# Antibody Fv changes against a bacterial DUF6922 protein

A tryptophan projected from a loop near the N-terminus of the target, a bacterial DUF6922 domain-containing protein. Beside it ran an aspartate, a valine and a proline, and nearby helices supplied aromatic and charged side chains. The binder was an antibody Fv. All structures and binding effects described here were computed, and none was measured.

Target: MPPHIASYLWDVPLDKLNLVKASKFVIERVLEYGNTEDVVWLEKTYGKELIIKTLSESLRISAKTGNYFALRYKLDNSVLTCLRAPYIQKQHRF

Starting Fv: VH: EVQLQQSGAEIVRSGASVKLSCAASGFTITDAALHWVKQRPEQGLEWIGWINSGIDFIAYAPKFQGKATMTADTSSNTAYLQLSRLTSEDTAVYFCNGKFMSGGGERLDYWGQGTTLTVSS VL: DVLMTQTPLSLPVSLGDQASISCRSSQSLLDKNRGNYLEWYLQKPGQSPKLLIYKVSNRYSGVPDRFSGSGSGTDFTLKISRVEAEDLGVYYCFQFIHDPSTFGGGTKLEIK

Folding the sequences together gives this model.
């Protein structure tokens, strides 16, 4: 696993990570925060089919990320949940 | 709106057990790490453990193994902390803390309001 | 267990002062996968703790920029450039790099 992606996995146990059970978490974080080399690693680790499935179904990936990977994988935007479900976030947490 | 709503205050006899709840709204608990934290009166924070039910993972601080049991019920979107063989040292406020990624890719960190447990002799 | 030692235990200040809180861990918080990783929380009187800083120096959403975190390895610092009344309470550092996760003992920021 690329080291800088690990810093975005605050909710999984890295030292005992089961990549199969955690695939949704790992895929979402690499798509959202990863660089090009991380995406190559992700494709080798999980295969494009699982990545596309996760991308299509995720409610946690940003619209920006969804647009980018729809172009990369030549997907119609209508198949991505993140491009059809606008999310409103509360900005003030302090 | 994201919220962690904890169960109300409890007064329980020494030696008994209690089950505290932490109901999530605005996110799905299988998408989060749920932490439990103890705070004795006028003392600091003490980490009990965490559960990520989306990946079937649970870890306890050694002090709480055998004392605490964390569970999650996906159908009610609620996390639970059970404390057994209660003593006066278990008198404390217990917090749940959810850590997850929102829609839009933002890291979120929310705390329940705390549940006061008083153990009577 | 990793011991997280905070100094000072109590920090009396006047409003508008700069405040500096230290957290020292008994083992390095430099993780091969995450880099240096430490969180800071504030618990205001009568409230739940709230996240201020994650990954040493990143401000959580809504946290004013007068809060800054720094450090590496075993030595970490939280600074408040101009203390306001809303900043009063107990500050805790937290690590989850080593099992079990541990909090520091707390630093109470209070009016002089």
């Amino acid at each position: 696993m690329p080291p800088h992606i690990a810093s975005y996995l605050w909710d999984v146990p890295l030292d005992k990570l089961n990549l199969v059970k955690a695939s949704k978490f790992v895929i979402e974080r690499v798509l959202e925060y990863g660089n090009t080399e991380d995406v190559v690693w992700l494709e080798k680790t999980y295969g494009k089919e699982l990545i596309i499935k996760t991308l299509s179904e995720s409610l946690r990936i940003s619209a920006k990320t969804g647009n980018y990977f729809a172009l990369r994988y030549k997907l119609d935007n209508s198949v991505l949940t993140c491009l059809r479900a606008p999310y409103i976030q509360k900005q003030h947490r302090f | 709106e994201v919220q962690l709503q904890q169960s109300g205050a409890e007064i329980v006899r020494s030696g008994a057990s209690v089950k505290l709840s932490c109901a999530a709204s605005g996110f799905t608990i299988t998408d989060a790490a749920l932490h439990w934290v103890k705070q004795r009166p006028e003392q600091g924070l003490e980490w009990i453990g965490w559960i990520n039910s989306g990946i079937d993972f649970i870890a306890y601080a050694p002090k709480f193994q055998g004392k605490a049991t964390m569970t999650a019920d996906t159908s009610s979107n609620t996390a639970y902390l059970q404390l057994s063989r209660l003593t006066s040292e278990d008198t404390a406020v217990y917090f749940c803390n959810g850590k997850f990624m929102s829609g839009g890719g933002e890291r979120l960190d929310y705390w329940g309001q705390g549940t006061t447990l008083t153990v009577s002799s | 267990d990793v011991l997280m030692t905070q100094t000072p235990l109590s920090l009396p200040v006047s409003l508008g002062d700069q405040a500096s809180i230290s957290c020292r861990s008994s083992q390095s918080l430099l993780d091969k996968n995450r880099g240096n990783y430490l969180e800071w929380y504030l618990q205001k009187p009568g409230q739940s703790p709230k996240l201020l800083i994650y990954k040493v120096s990143n401000r959580y959403s809504g946290v004013p920029d007068r809060f800054s975190g720094s450090g590496s390895g075993t030595d970490f610092t939280l600074k408040i450039s101009r203390v306001e009344a809303e900043d009063l309470g107990v500050y805790y550092c937290f690590q989850f790099i080593h099992d079990p996760s541990t909090f520091g003992g707390g630093t109470k920021l209070e009016i002089k």

H: and L: mark heavy- and light-chain residues, numbered sequentially along each chain, and unprefixed residues belong to the target. Each trial was built on and compared with the reference, the best design up to that point.

## Trial 1: H:F100G, H:G104P, H:R107F

All three changes fell in CDR-H3. H:Phe100 had grazed Trp10 and Asp11, H:Gly104 had lain lightly against the stretch around Arg60, and H:Arg107 had rested on Trp10.

In predicted binding, the advantage went to the reference. The variant could not be placed reliably on the target. Moving a glycine and adding a proline may have reshaped the loop, but no single change could be blamed.

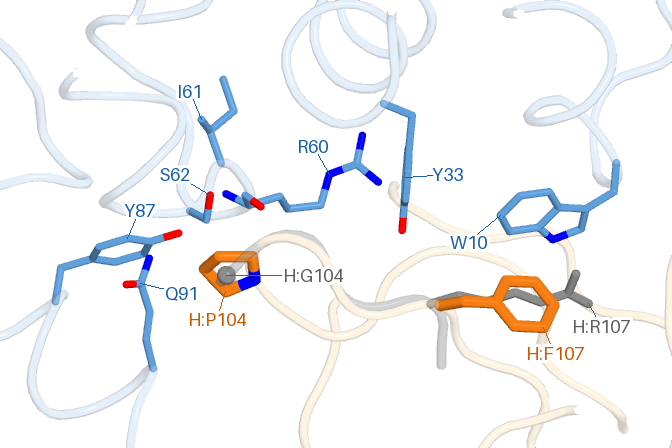
H:G104P and H:R107F near Trp10, Tyr33 and Arg60, with old side chains gray, new ones orange and target residues blue. Only one of the repeated predictions is pictured each time, with dashes for its possible hydrogen bonds; the text counts only contacts that most of the models share.

## Trial 2: H:I55F, H:R107Y, L:N33K

H:Ile55 in CDR-H2 had nestled among Val12, Pro13, Lys21, Ala22 and Phe25. H:Arg107 had leaned on Trp10, and L:Asn33 in CDR-L1 had skimmed the target's N-terminal segment.

The variant's predicted affinity sank below the reference's. Its position on the target was uncertain. A phenyl ring may have been too bulky for the isoleucine's niche, though the other changes could equally have mattered.

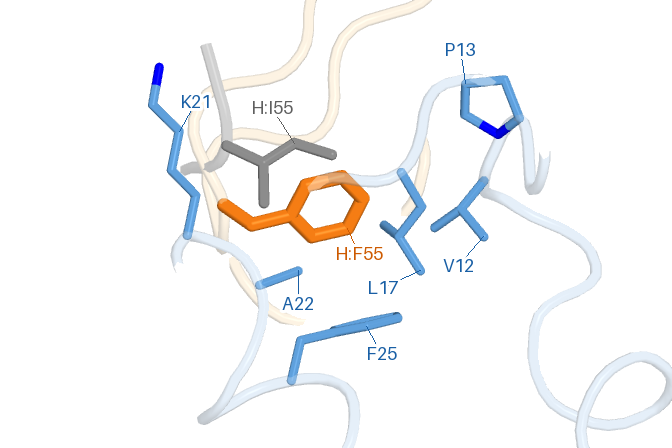
H:I55F beside Val12, Pro13, Ala22 and Phe25.

## Trial 3: L:F96L

L:Phe96 in CDR-L3 had only brushed Trp10.

The change was predicted to leave the binder better able to bind, and the variant became the reference. The leucine made no lasting target contact, so contacts did not explain the gain. A smaller hydrophobic side chain perhaps let the neighboring loops settle.

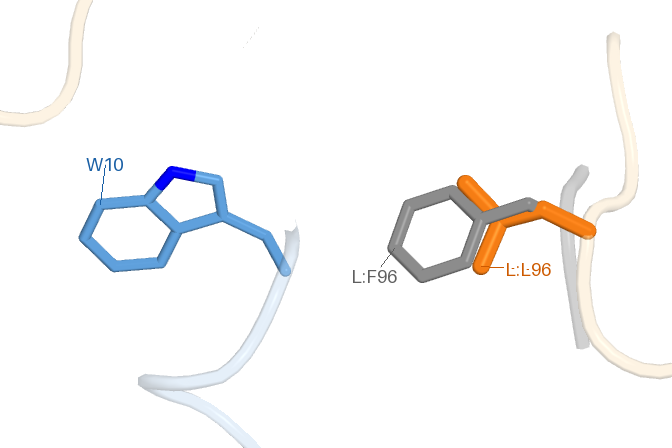
L:F96L near Trp10.

## Trial 4: H:F57Y

H:Phe57 in CDR-H2 had lain against Pro13, a common pairing of aromatic and proline rings.

With the change, predicted association was disfavored relative to the reference. The tyrosine kept Pro13, and H:Asn52 gained Phe25. However, L:Arg34 lost Ala6, and L:Asp99 sat close to the like-charged Asp15. These distant shifts may have cost more than the hydroxyl itself.

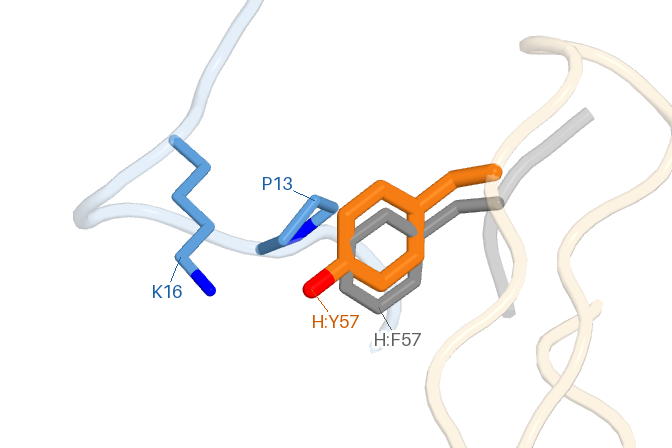
H:F57Y beside Pro13 and Lys16.

## Trial 5: H:F57Y, H:S102H, L:Y37F

H:Phe57 had covered Pro13, and H:Ser102 in CDR-H3 had grazed Arg60. L:Tyr37 in CDR-L1 had made no persistent target contact.

With these changes, the binder was expected to bind far worse. No dependable binding arrangement emerged. The drop exceeded that of H:F57Y alone, suggesting that one or both of the other changes contributed.

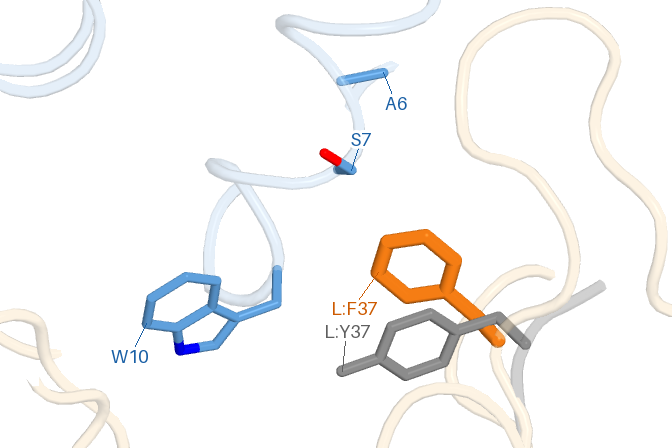
L:Y37F near Ala6, Ser7 and Trp10.

## Trial 6: L:G35K

L:Gly35 in CDR-L1 had held no regular contact with the target.

The computed advantage went to the reference by a wide margin, and the variant's placement was unresolved. Glycine allows backbone angles that other residues resist, so this one may have shaped the loop presenting L:Arg34.

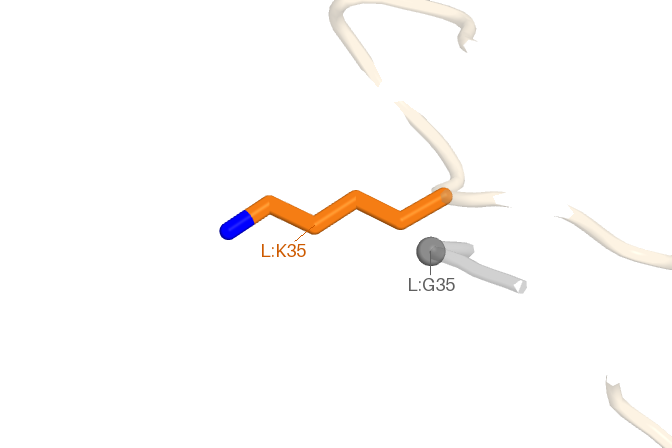
L:G35K, with no target residue close enough to be drawn.

## Trial 7: H:F100L, H:R107N, H:L108M

Within CDR-H3, H:Phe100 had brushed Trp10 and Asp11, H:Arg107 had lain against Trp10, and H:Leu108 had not steadily engaged the target.

Modelled affinity fell far below the reference's, with no trustworthy complex. Arginine's long chain and flat guanidinium suit an indole ring, and the short asparagine probably offered less cover. That change was not tested alone, however.

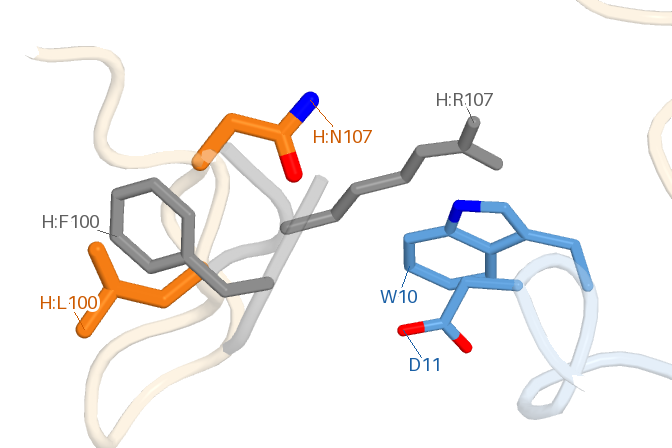
H:R107N and H:F100L near Trp10 and Asp11.

## Trial 8: H:G54P, H:G103S, H:G105N

H:Gly54 in CDR-H2 had skimmed Lys21, and H:Gly103 in CDR-H3 had skimmed Leu59, Arg60, Tyr87 and Gln91. The backbone of H:Gly105 had hydrogen-bonded to Tyr33 and to the Arg60 backbone.

The changes were predicted to leave the binder much less able to bind, and it found no well-defined position. Backbone hydrogen bonds demand a close approach, which added side chains or a stiffer loop may have prevented.

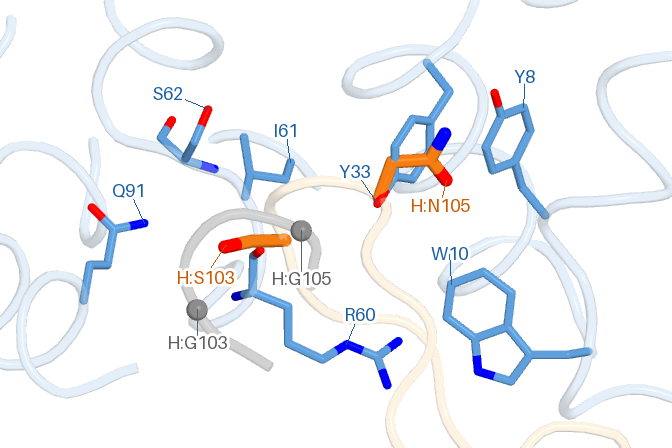
H:G103S and H:G105N near Tyr33, Arg60 and Ile61, with the variant laid onto the earlier design's pose.

## Trial 9: L:Y37F

This change removed only the hydroxyl of L:Tyr37, which had no sustained target contact.

Predicted association was strongly disfavored relative to the reference, and the variant could not be positioned with any certainty. Contacts offered no explanation. In this sequence background, the hydroxyl may have supported the binder's own structure.

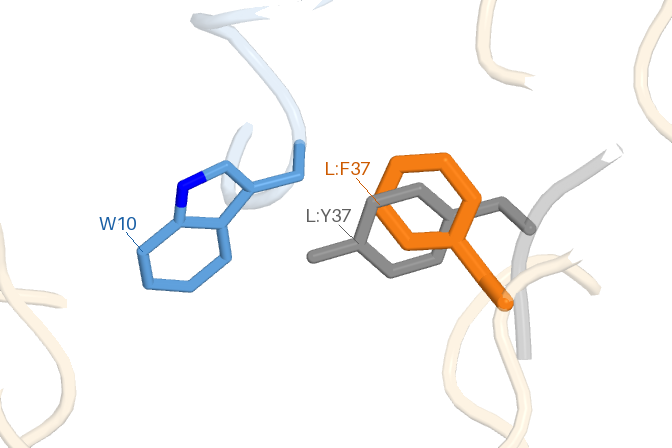
L:Y37F near Trp10.

## Trial 10: H:S102W, H:G103F, L:R34W

H:Ser102 and H:Gly103 had both lightly touched Arg60. L:Arg34 in CDR-L1 had pressed against Ala6 and Leu14 and hydrogen-bonded to the Leu9 backbone.

Given these changes, the binder was expected to bind much worse. No credible complex formed in the model. The large rings may have crowded the interface, and tryptophan could hardly have reproduced arginine's flexible polar reach.

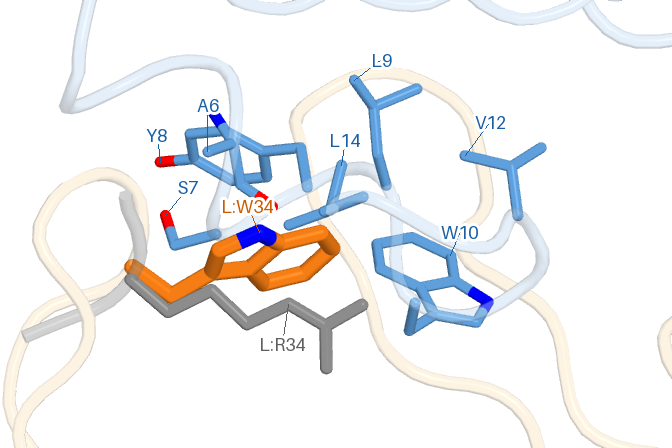
L:R34W near Ala6, Leu9 and Leu14, with the variant laid onto the earlier design's pose.

## Trial 11: H:S102H

H:Ser102 had made only glancing contact with Arg60.

Predicted binding gave the reference a large advantage, and the variant's orientation remained unclear. So light a contact hardly explained the loss. The loop, in this background, may have accommodated an imidazole poorly.

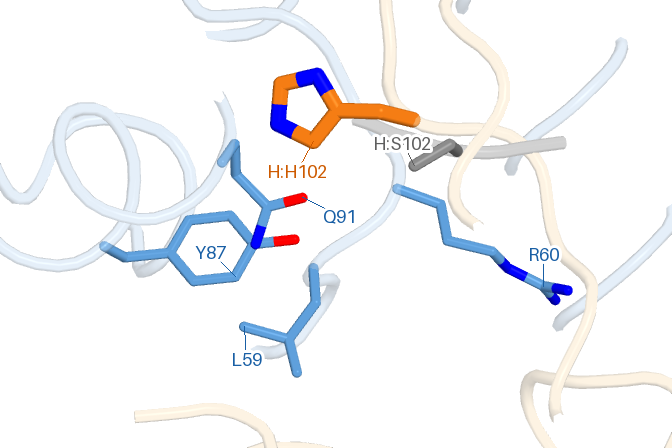
H:S102H near Leu59, Arg60, Tyr87 and Gln91.

## Trial 12: H:D31Y, H:D56G, L:N33S

H:Asp31 in CDR-H1 had formed salt bridges with Lys24 and Arg60, plus a backbone hydrogen bond to Arg60. H:Asp56 had grazed Lys21, and L:Asn33 had grazed Pro3, Ala6 and Leu14.

Computed affinity dropped far below the reference's, without a reliable binding mode. Removing two carboxylates that faced basic residues was a plausible cause, although none of the changes was isolated.

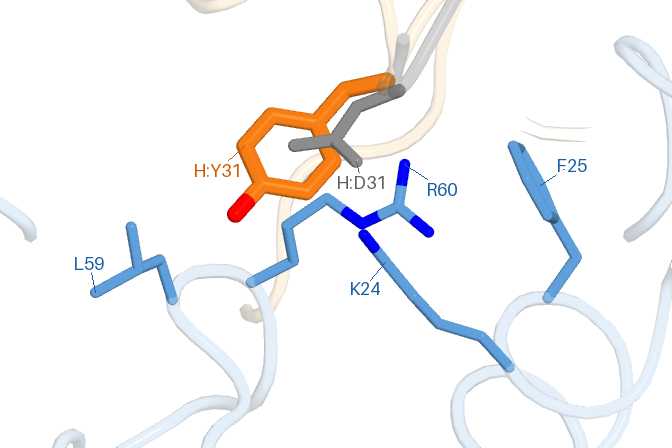
H:D31Y near Lys24, Phe25 and Arg60, with the variant laid onto the earlier design's pose.

## Trial 13: H:F57Y, L:Y37F, L:I97N

H:Phe57 had rested on Pro13. Neither L:Tyr37 nor L:Ile97, in CDR-L3, had consistently reached the target.

The changes were predicted to leave the binder far better able to bind, and all three entered the reference. H:Tyr57 now spanned Pro13 and Lys16, L:Phe37 lay against Ser7, Leu9 and Trp10, and L:Asn97 brushed Asp15. L:Arg34 traded its Ala6 contact for a salt bridge with Asp15. H:Asn52 gained Phe25 and H:Met101 gained Tyr33, while L:Lys55 lost its packing with Ser7.

H:F57Y and L:Y37F had each lowered predicted binding alone. L:I97N may have let the light-chain loops reseat so that the other changes fitted, but only the combination could be credited.

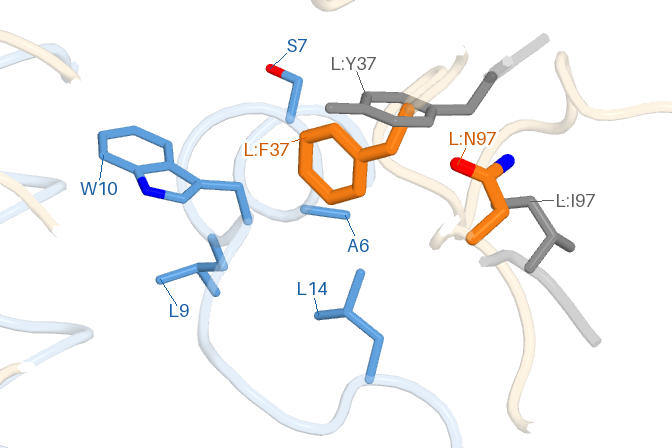
L:Y37F and L:I97N, with Ser7, Leu9, Trp10 and Leu14.

## Trial 14: H:Y57L, H:R107I, L:F37L

H:Tyr57 had covered Pro13 and Lys16, H:Arg107 had flanked Trp10, and L:Phe37 had contacted Ser7, Leu9 and Trp10.

For this variant, modelled association was heavily disfavored relative to the reference. It had no convincing placement. Each change swapped a flat group for a branched aliphatic one, suggesting that these surfaces needed shape as well as hydrophobicity.

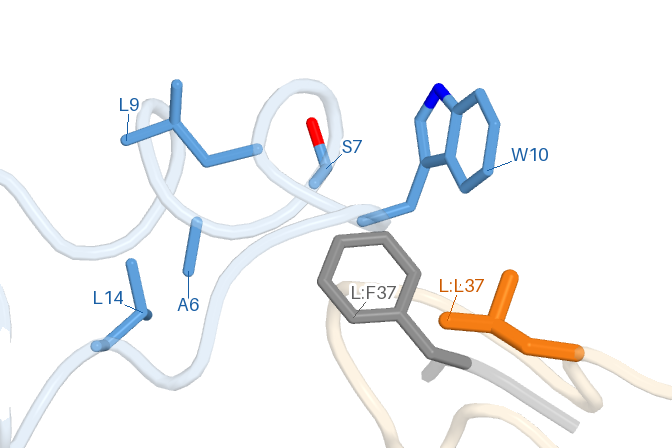
L:F37L beside Ser7, Leu9 and Trp10.

## Trial 15: H:S102H, H:Y110D, L:H98F

H:Ser102 had skimmed Arg60, H:Tyr110 at the end of CDR-H3 had made no steady contact, and L:His98 in CDR-L3 had brushed Asp15.

With these changes, the binder was expected to bind better, and the variant became the reference. H:His102 lightly touched Arg60, Gln91 and Phe94, H:Asp110 still did not engage the target, and L:Phe98 only grazed Asp15. H:Met101 gained Glu28, hinting at a better-seated CDR-H3. Since H:S102H alone had fared badly on an earlier reference, its effect apparently depended on the surrounding sequence.

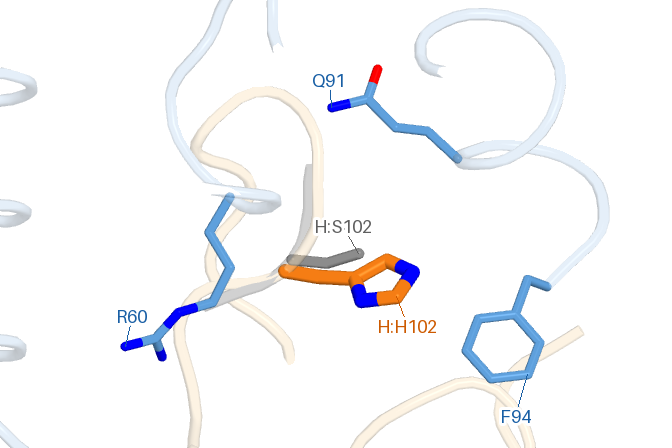
H:S102H near Arg60, Gln91 and Phe94.

## Trial 16: H:G26T, H:F100V, L:G35L

H:Gly26 in CDR-H1 had grazed Phe94, H:Phe100 had grazed Trp10 and Asp11, and L:Gly35 had skimmed Ala6, Ser7 and Leu14.

The predicted advantage lay firmly with the reference. L:Leu35 settled against Ser7, but H:Thr26 had no stable contact and H:Val100 only brushed Trp10. H:Met101 lost Glu28, Glu32 and Arg60, perhaps because the smaller neighbor at H:100 no longer braced it.

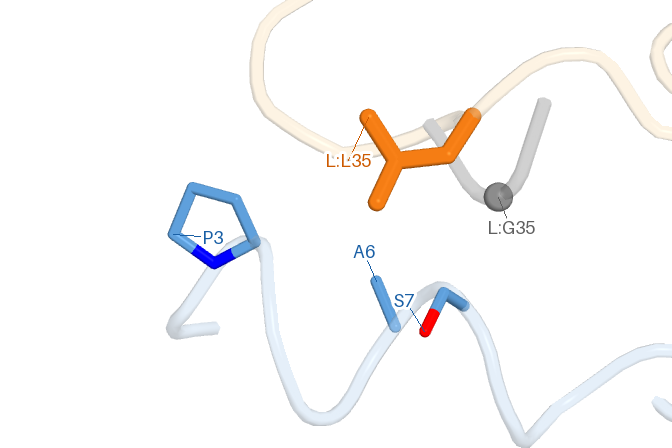
L:G35L near Pro3, Ala6 and Ser7.

## The resulting design

The best design came from trial 15 and carried H:F57Y, H:S102H, H:Y110D, L:Y37F, L:F96L, L:I97N and L:H98F. It was predicted to bind far better than the start, through a confidently modelled interface.

Final Fv: VH: EVQLQQSGAEIVRSGASVKLSCAASGFTITDAALHWVKQRPEQGLEWIGWINSGIDYIAYAPKFQGKATMTADTSSNTAYLQLSRLTSEDTAVYFCNGKFMHGGGERLDDWGQGTTLTVSS VL: DVLMTQTPLSLPVSLGDQASISCRSSQSLLDKNRGNFLEWYLQKPGQSPKLLIYKVSNRYSGVPDRFSGSGSGTDFTLKISRVEAEDLGVYYCFQLNFDPSTFGGGTKLEIK

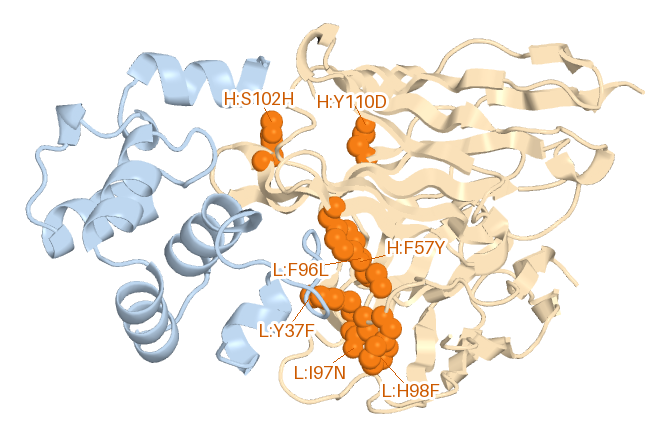
The whole final complex, with the target pale blue, the binder pale orange and side chains that differ from the start as orange spheres.

## What the predictions favored

The predictions favored enclosing Trp10 with the flexible H:Met101, the long, flat-ended H:Arg107 and the aromatic L:Phe37. H:Met101 also reached Glu28, Arg29, Glu32, Tyr33 and Arg60. Along the Asp11–Pro13 stretch, they favored rings at H:Trp50 and H:Tyr57, a hydrogen bond from H:Asn52 to the Asp11 backbone, and the compact hydrophobic H:Ile55 beside Ala22 and Phe25.

The charged positions were met by opposite charges, with H:Asp31 facing Lys24 and Arg60, and L:Arg34 facing Asp15. L:Lys55 hydrogen-bonded to Ser7, and glycines at H:104 and H:105 let the CDR-H3 backbone pair with that of Arg60.

The predictions argued against replacing those glycines or L:Gly35, shrinking H:Phe100, and giving up H:Arg107, H:Asp31 or L:Arg34, though most of this evidence came from grouped changes. They favored H:Tyr57, L:Phe37 and H:His102 only in combination with other changes, so those residues could not be assumed to help in another background.